# Shaping a minibinder against nucleoid-associated protein pc0477

The target was pc0477, a bacterial nucleoid-associated protein, and the sequence used may be just one domain of it.

Target sequence: MGTGFSKKKKEARLIQQQMSLVQNELQNLEVVGVAGSGLVTITLTGDGEMKQVKIKPECVDVEDLEGLEMLIRAAHADAHKRLKEQSPPIPGFPGFLA

Starting minibinder, 83 residues: SPGRRVDISGEAQRLLEEALRAVRRRDRDAAFAAFEQLEEIYSVEEILIAIRQFFAERGMRARGRLVHRYFIMYLIYKEQQQQ

In silico complex, binder last:
């Protein structure tokens, strides 16, 4: 019965456990953002980690990378939007992606 | 792939030349209209290949890169209009 006997300690431990479960669910959620009709795709996890980037060679010009940079930003923006739309409601965790 | 080529029809050649003229005068709407018509003939990947191929064959690689950049802008713009 050591630590955690008080009602307040049990409630804090439960909240920490709920936050760990939420974090694990977010890490398992994945979305794919697309730009340029599939020239660049970016996969984000639910907590916003960039898991994968795919780039078709046809959009790459080594003497002018600005077009590729625009596609990467657009694909990430699309993935972020989809993540916000697909995030489940999280009780007691308002505004994580808002 | 680097070695892939496309057949460039007379209509595609006209549209690529029109796109270059529009890009040189910074007329985004005219360039986008040309790209929209190119999409009636080719896939996106084929258009990227066609731009590189057409302008490289004519010694116009720098102008080809500018047309390529405008085509990327067109694709992003088109997708934003669908949202």
């Amino acid at each position: 019965m050591g630590t955690g006997f008080s009602k307040k300690k049990k409630e804090a431990r439960l909240i920490q456990q709920q936050m760990s479960l939420v974090q694990n669910e977010l890490q398992n959620l994945e979305v794919v953002g697309v730009a340029g009709s599939g020239l660049v795709t970016i996969t984000l996890t639910g907590d916003g980690e960039m898991k994968q980037v795919k780039i078709k060679p046809e959009c790459v010009d080594v003497e002018d990378l600005e077009g590729l940079e625009m596609l990467i930003r657009a694909a990430h923006a699309d993935a972020h939007k989809r993540l916000k739309e697909q995030s489940p409601p999280i009780p007691g965790f308002p505004g994580f992606l808002a | 792939s680097p070695g892939r080529r496309v057949d460039i029809s007379g209509e595609a050649q006209r549209l690529l030349e029109e796109a270059l003229r529009a890009v040189r005068r910074r007329d985004r709407d005219a360039a986008f209209a040309a790209f929209e018509q190119l999409e009636e003939i080719y896939s996106v990947e084929e258009i990227l290949i066609a731009i590189r191929q057409f302008f490289a064959e004519r010694g116009m690689r720098a102008r080809g890169r500018l047309v390529h950049r405008y085509f990327i802008m067109y694709l992003i713009y088109k997708e934003q209009q669908q949202q």

The site on the target had three parts. At one side lay Val34, Ala35, Gly36, Ser37 and Leu39, in strands and a connecting loop. Next came a largely hydrophobic patch around Cys59, Gly67, Met70, Leu71 and Ala74. The rim carried Lys56 and the acidic Glu58, Asp61, Glu63, Asp64 and Glu66.

The binder faced this surface mainly with its third and fourth helices. Every replacement was made in the binder, and each mutant was compared with the working design, the best one up to that point. All structures and binding effects came from computation rather than measurement.

## 1. Position 45

With tyrosine in place of Glu45, the first mutant ranked lower. In the third helix, the glutamate had rested against target Lys56 and Glu58, forming a salt bridge with the lysine. Trading that charge for a bulky ring may have been the cost, but the mutant could not be placed reliably. Glu45 stayed.

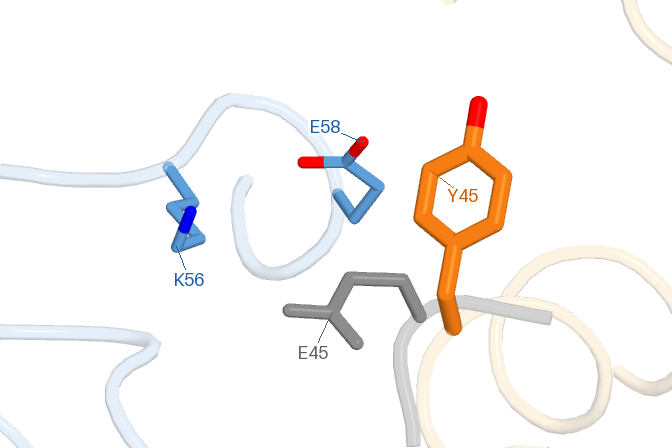
Tyrosine in place of Glu45 near target Lys56 and Glu58, with the old side chain gray, the new one orange and target residues blue. Only one of the repeated predictions is pictured each time, with dashes for its possible hydrogen bonds; the description keeps to bonds found in a majority of the models.

## 2. Position 79

Aspartate in place of Glu79 gave a predicted gain. Late in the fourth helix, the glutamate had touched target Ala35 and Gly36 and hydrogen-bonded to the backbone of Gly36 and Ser37. Aspartate kept the Ala35 contact and the Gly36 bond, while binder His68 gained contact with target Asp64. Perhaps the shorter side chain held its carboxylate against the loop with less freedom to lose. This became the working design.

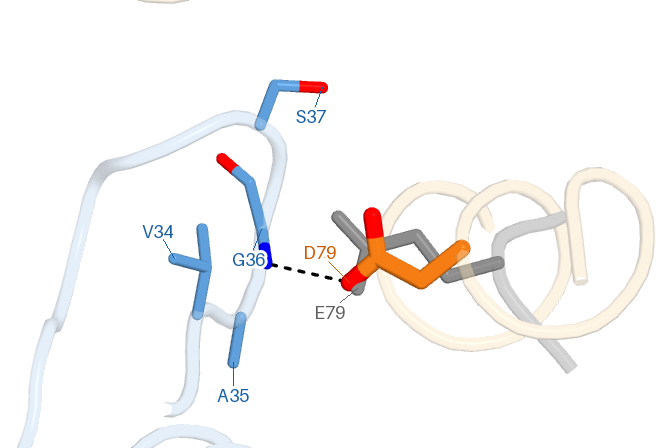
Aspartate in place of Glu79, beside target Val34, Ala35, Gly36 and Ser37.

## 3. Positions 45, 65, 75 and 76

This mutant combined aspartate in place of Glu45, lysine in place of Arg65, glutamate in place of Leu75 and phenylalanine in place of Ile76. Predicted binding was far weaker. On the target, the original residues had met, respectively, Lys56 and Glu58; Glu63; Gly36; and Met70, Leu71 and Ala74. A charge beside the loop or a ring crowding the hydrophobic patch might have hurt, but no dependable pose emerged and no single replacement could be blamed. None was kept.

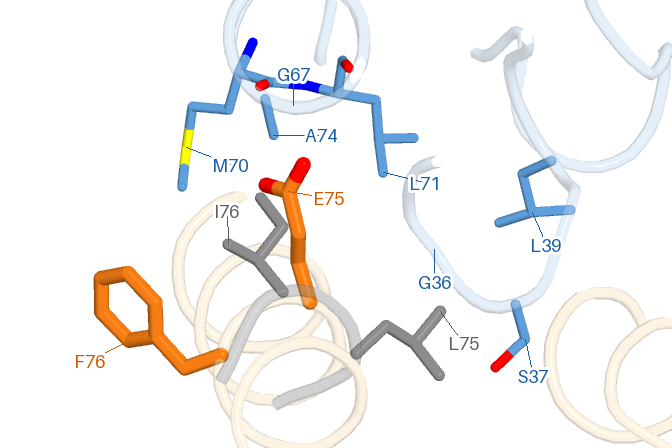
Glutamate in place of Leu75 and phenylalanine in place of Ile76, laid onto the earlier pose near target Gly36, Met70, Leu71 and Ala74.

## 4. Position 69

Threonine in place of Arg69 brought a large predicted loss. From the fourth helix, arginine had formed salt bridges with target Asp64 and Glu66. Threonine managed only a hydrogen bond to Asp64. Binder Ile72 picked up target Met70, but His68 lost Asp64. A short, neutral side chain seemed a poor match for this acidic rim, and arginine remained.

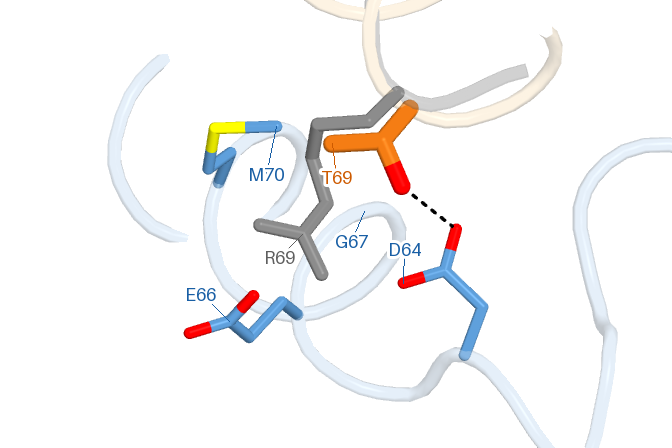
Threonine in place of Arg69, with target Asp64, Glu66, Gly67 and Met70.

## 5. Position 69

When glutamate was put in place of Arg69, predicted affinity fell steeply. The arginine's partners, target Asp64 and Glu66, were both negative, so reversing its charge probably turned attraction into repulsion. The mutant's position on the target was uncertain, and it was dropped.

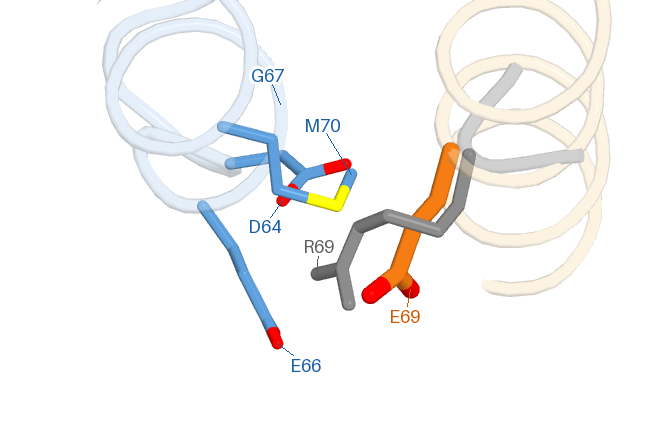
Glutamate in place of Arg69, with target Asp64, Glu66, Gly67 and Met70.

## 6. Position 75

Alanine in place of Leu75 was predicted to be neutral. Both side chains lay against target Gly36, which suggested that leucine's extra bulk added little. Elsewhere, binder Glu45 gained packing with target Lys56 and binder Arg52 bonded to the backbone of target Val60, while His68 lost its contact. The working design kept leucine.

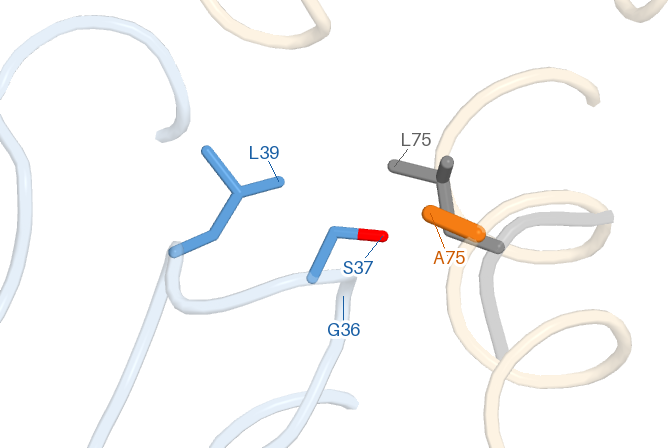
Alanine in place of Leu75, near target Gly36, Ser37 and Leu39.

## 7. Position 44

The mutant with arginine in place of Val44 ranked far lower. Valine, in the third helix, had nestled against target Leu39, whereas arginine hydrogen-bonded to target Ser37. Its binder neighbors suffered too: Glu45 lost its salt bridge to target Lys56 and sat near the like charge of Glu58, and Leu48 lost target Cys59. The long, charged side chain apparently disturbed a snug hydrophobic fit. Valine was retained.

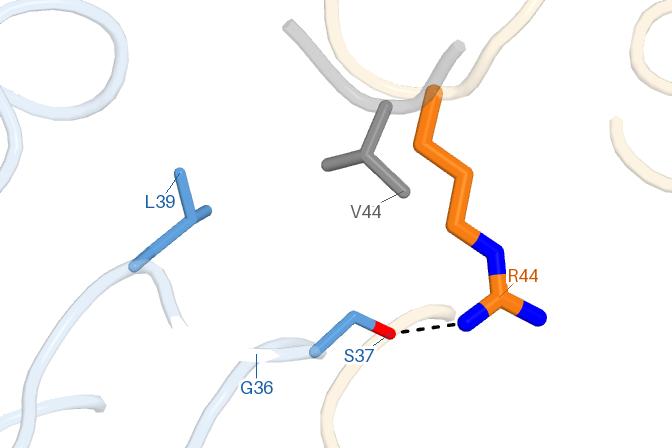
Arginine in place of Val44, near target Gly36, Ser37 and Leu39.

## 8. Position 79

Serine in place of Asp79 was predicted to be strongly deleterious. Aspartate had touched target Ala35 and bonded to the Gly36 backbone, but serine made no lasting contact. Shortness alone was therefore not enough, and the loop seemed to need a carboxylate that could reach it. Asp79 stayed.

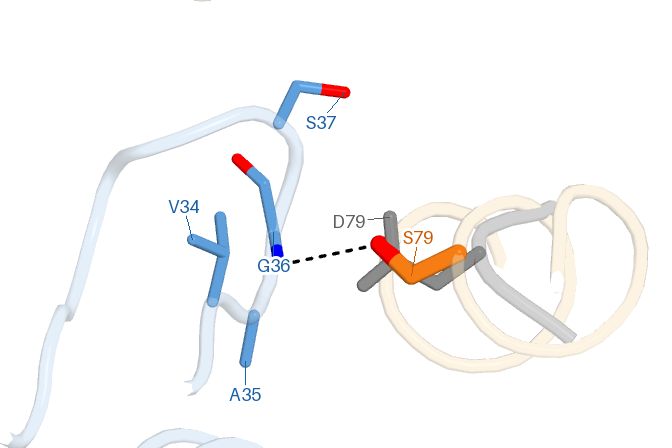
Serine in place of Asp79, beside target Val34, Ala35, Gly36 and Ser37.

## 9. Position 73

With arginine in place of Met73, predicted affinity increased. Methionine, in the fourth helix, had only grazed target Met70. Arginine formed salt bridges with target Asp64 and Glu66, while binder Arg69, a helical turn away, let go of Glu66. Binder Val44 also gained target Ser37. More positive charge at the acidic rim was the likely benefit, and this mutant became the working design.

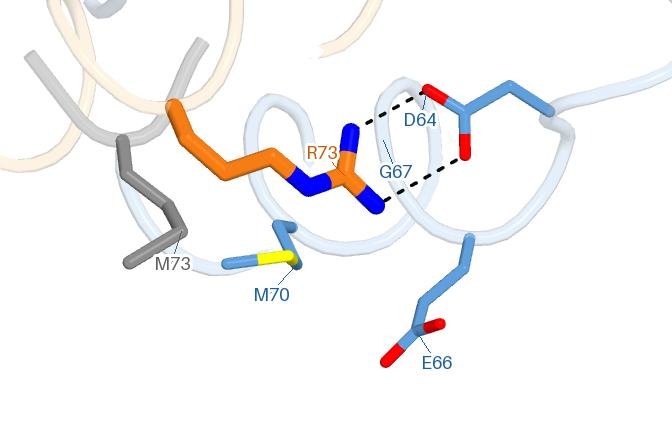
Arginine in place of Met73, with target Asp64, Glu66, Gly67 and Met70.

## 10. Position 69

Threonine in place of Arg69, now alongside Arg73, made predicted binding much weaker. Arginine's packing against target Asp64 gave way to a hydrogen bond, and binder His68 lost a bond to the backbone of target Glu58. New contacts with target Met70 and Ala74 did not compensate. Arg73 evidently could not stand in for Arg69, which was kept.

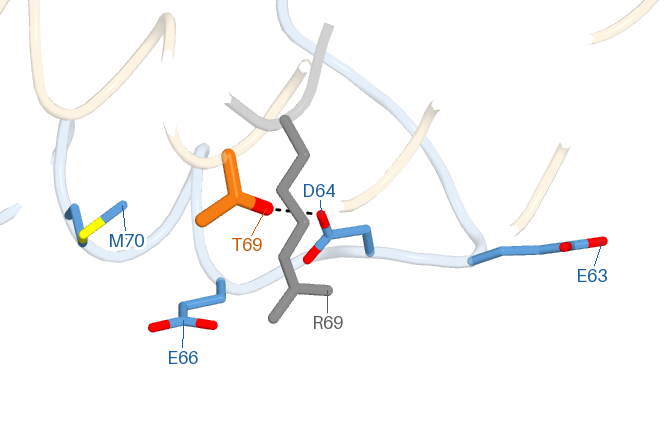
Threonine in place of Arg69, with target Glu63, Asp64, Glu66 and Met70.

## 11. Position 52

Lysine in place of Arg52 left predicted affinity about the same. This third-helix arginine had merely brushed target Val60, and lysine had no persistent partner, so there was probably little to lose. The working design was unchanged.

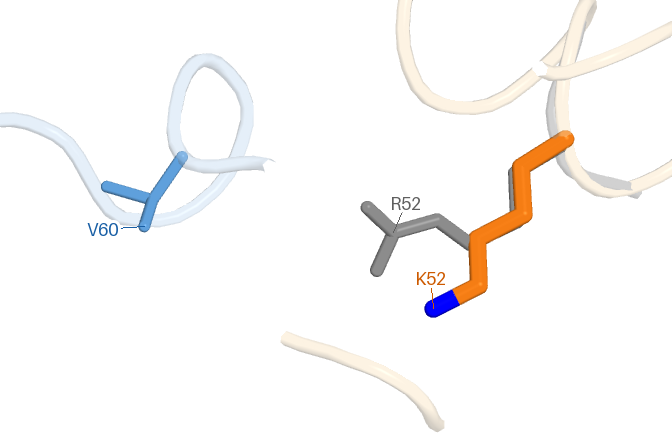
Lysine in place of Arg52, near target Val60.

## 12. Positions 65, 68, 73 and 76

Here the binder carried lysine in place of Arg65, valine in place of His68, alanine in place of Arg73 and phenylalanine in place of Ile76. It ranked far lower. The arginines had paired with target Glu63, Asp64 and Glu66. His68 had bonded to the target's Glu58 backbone and touched Cys59, and Ile76 had covered target Met70 and Leu71. With so much altered and no trustworthy pose, the loss could not be apportioned. The mutant was set aside.

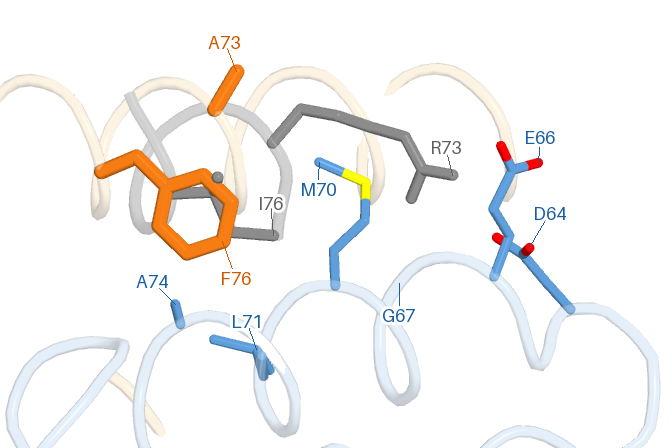
Phenylalanine in place of Ile76 and alanine in place of Arg73, with target Asp64, Glu66, Met70 and Leu71.

## 13. Position 73

A predicted loss followed from threonine in place of Arg73. The salt bridges to target Asp64 and Glu66 gave way to a glancing contact with Met70. Binder Arg69 recovered Glu66, yet the rim still seemed to prefer both arginines. Arg73 remained.

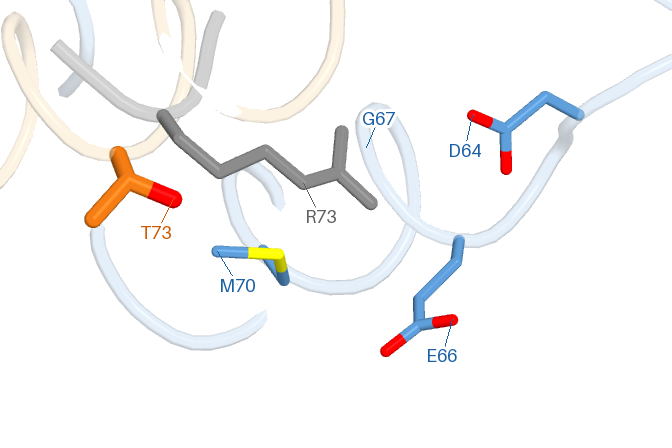
Threonine in place of Arg73, with target Asp64, Glu66, Gly67 and Met70.

## 14. Position 64

With lysine in place of the binder's Gly64, the ranking hardly moved. Glycine, in the fourth helix, had made no stable contact. Lysine formed salt bridges with target Asp61 and Glu63, and binder Arg61 also paired with Glu63. However, binder Arg65 lost its own bridge to Glu63, so the gains may have been partly an exchange of partners. Glycine stayed.

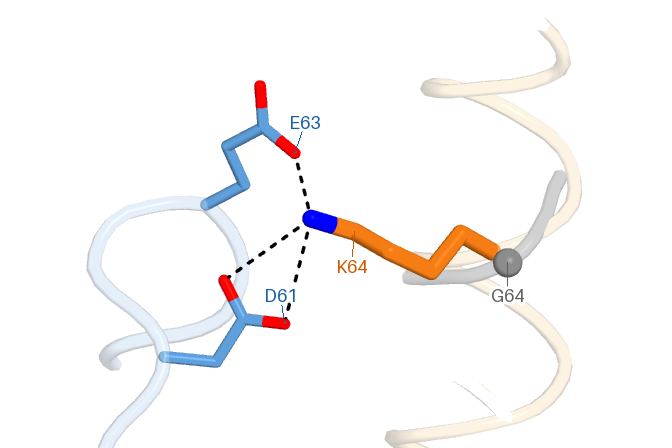
Lysine in place of Gly64 near target Asp61 and Glu63, with the old binder laid onto the new pose.

## 15. Positions 1, 52, 65 and 73

This mutant had valine in place of Ser1, leucine in place of Arg52, lysine in place of Arg65 and methionine in place of Arg73. Predicted affinity decreased. At the N terminus, a backbone hydrogen bond to target Glu58 became packing against Pro57 and Glu58. Leu52 found no regular partner, Lys65 touched target Glu63 without a salt bridge, and Met73 only skimmed target Met70. Losing Arg73's bridges fitted the earlier single replacements, though the other changes could have contributed. None was carried forward.

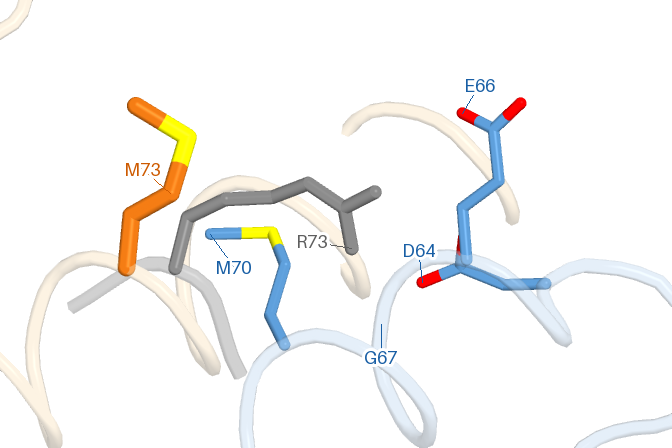
Methionine in place of Arg73, with target Asp64, Glu66, Gly67 and Met70.

## 16. Positions 52, 70, 75 and 76

Together, lysine in place of Arg52, glutamate in place of Tyr70, alanine in place of Leu75 and leucine in place of Ile76 ranked higher. Neither Lys52 nor either residue at binder position 70 engaged the target steadily. Ala75 lightly touched target Gly36 and Leu39, and Leu76 met target Met70 and Leu71, as isoleucine had.

The contacts did not explain the gain, since binder Arg65 and Arg73 actually lost salt bridges to target Glu63 and Glu66, respectively. Lys52 and Ala75 had each been neutral alone, hinting at Glu70, Leu76 or the combination. All four entered the working design.

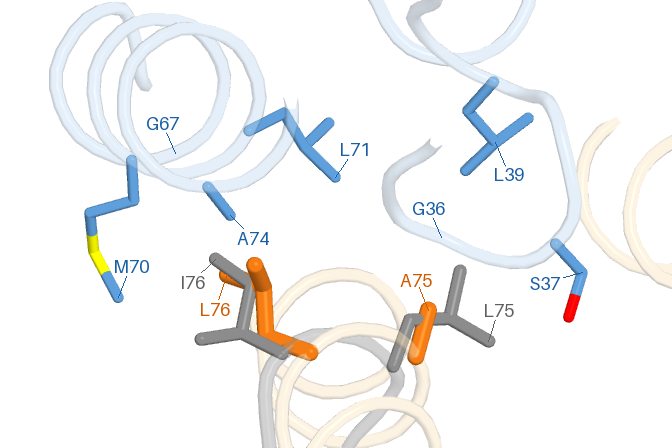
Leucine in place of Ile76 and alanine in place of Leu75, near target Gly36, Leu39, Met70 and Leu71.

## 17. Position 69

In this background, threonine in place of Arg69 was predicted to be deleterious. Arginine's packing and salt bridge with target Asp64 were reduced to a hydrogen bond, and binder Arg73 switched from Asp64 to Glu66. That left Asp64 without either arginine, a plausible reason for the loss. Arg69 was kept.

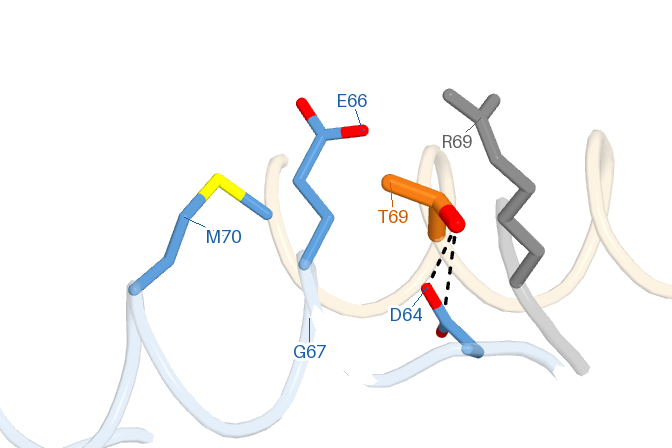
Threonine in place of Arg69, with target Asp64, Glu66, Gly67 and Met70.

## What the target wanted

Mutant 16 was the best overall and ranked far higher than the start, with a confidently predicted interface. It carried the new residues Lys52, Glu70, Arg73, Ala75, Leu76 and Asp79.

Final sequence: SPGRRVDISGEAQRLLEEALRAVRRRDRDAAFAAFEQLEEIYSVEEILIAIKQFFAERGMRARGRLVHREFIRYALYKDQQQQ

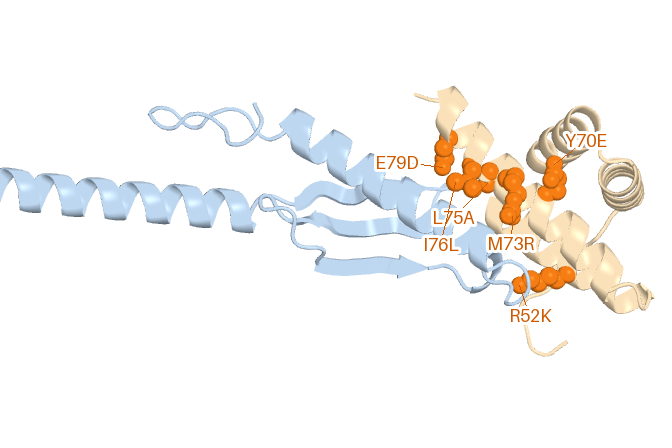
The final complex, with the target pale blue, the binder pale orange and the side chains that differ from the start as orange spheres.

The predictions favored arginine at binder positions 69 and 73, facing the acidic rim at target Asp64. At binder position 79 they favored a short carboxylate bonded to the backbone of target Gly36. They also preferred the compact, hydrophobic Val44 against target Leu39, and glutamate over tyrosine at binder position 45, beside target Lys56.

In the modelled core, binder Leu48, Ile72 and Leu76 laid aliphatic side chains over target Leu39, Cys59, Gly67, Met70 and Leu71. Binder His68 bonded to the backbone of target Glu58, and Arg65 rested on target Asp61 and Glu63. None of these binder positions was tested alone. Positions 52, 64 and 75 tolerated their single replacements, and extra salt bridges did not automatically improve predicted binding.

The predictions argued against threonine or glutamate at binder position 69, uncharged residues at 73, serine at 79 and a long, charged side chain at 44. Phenylalanine at 76 deserved caution, although it appeared only among other replacements.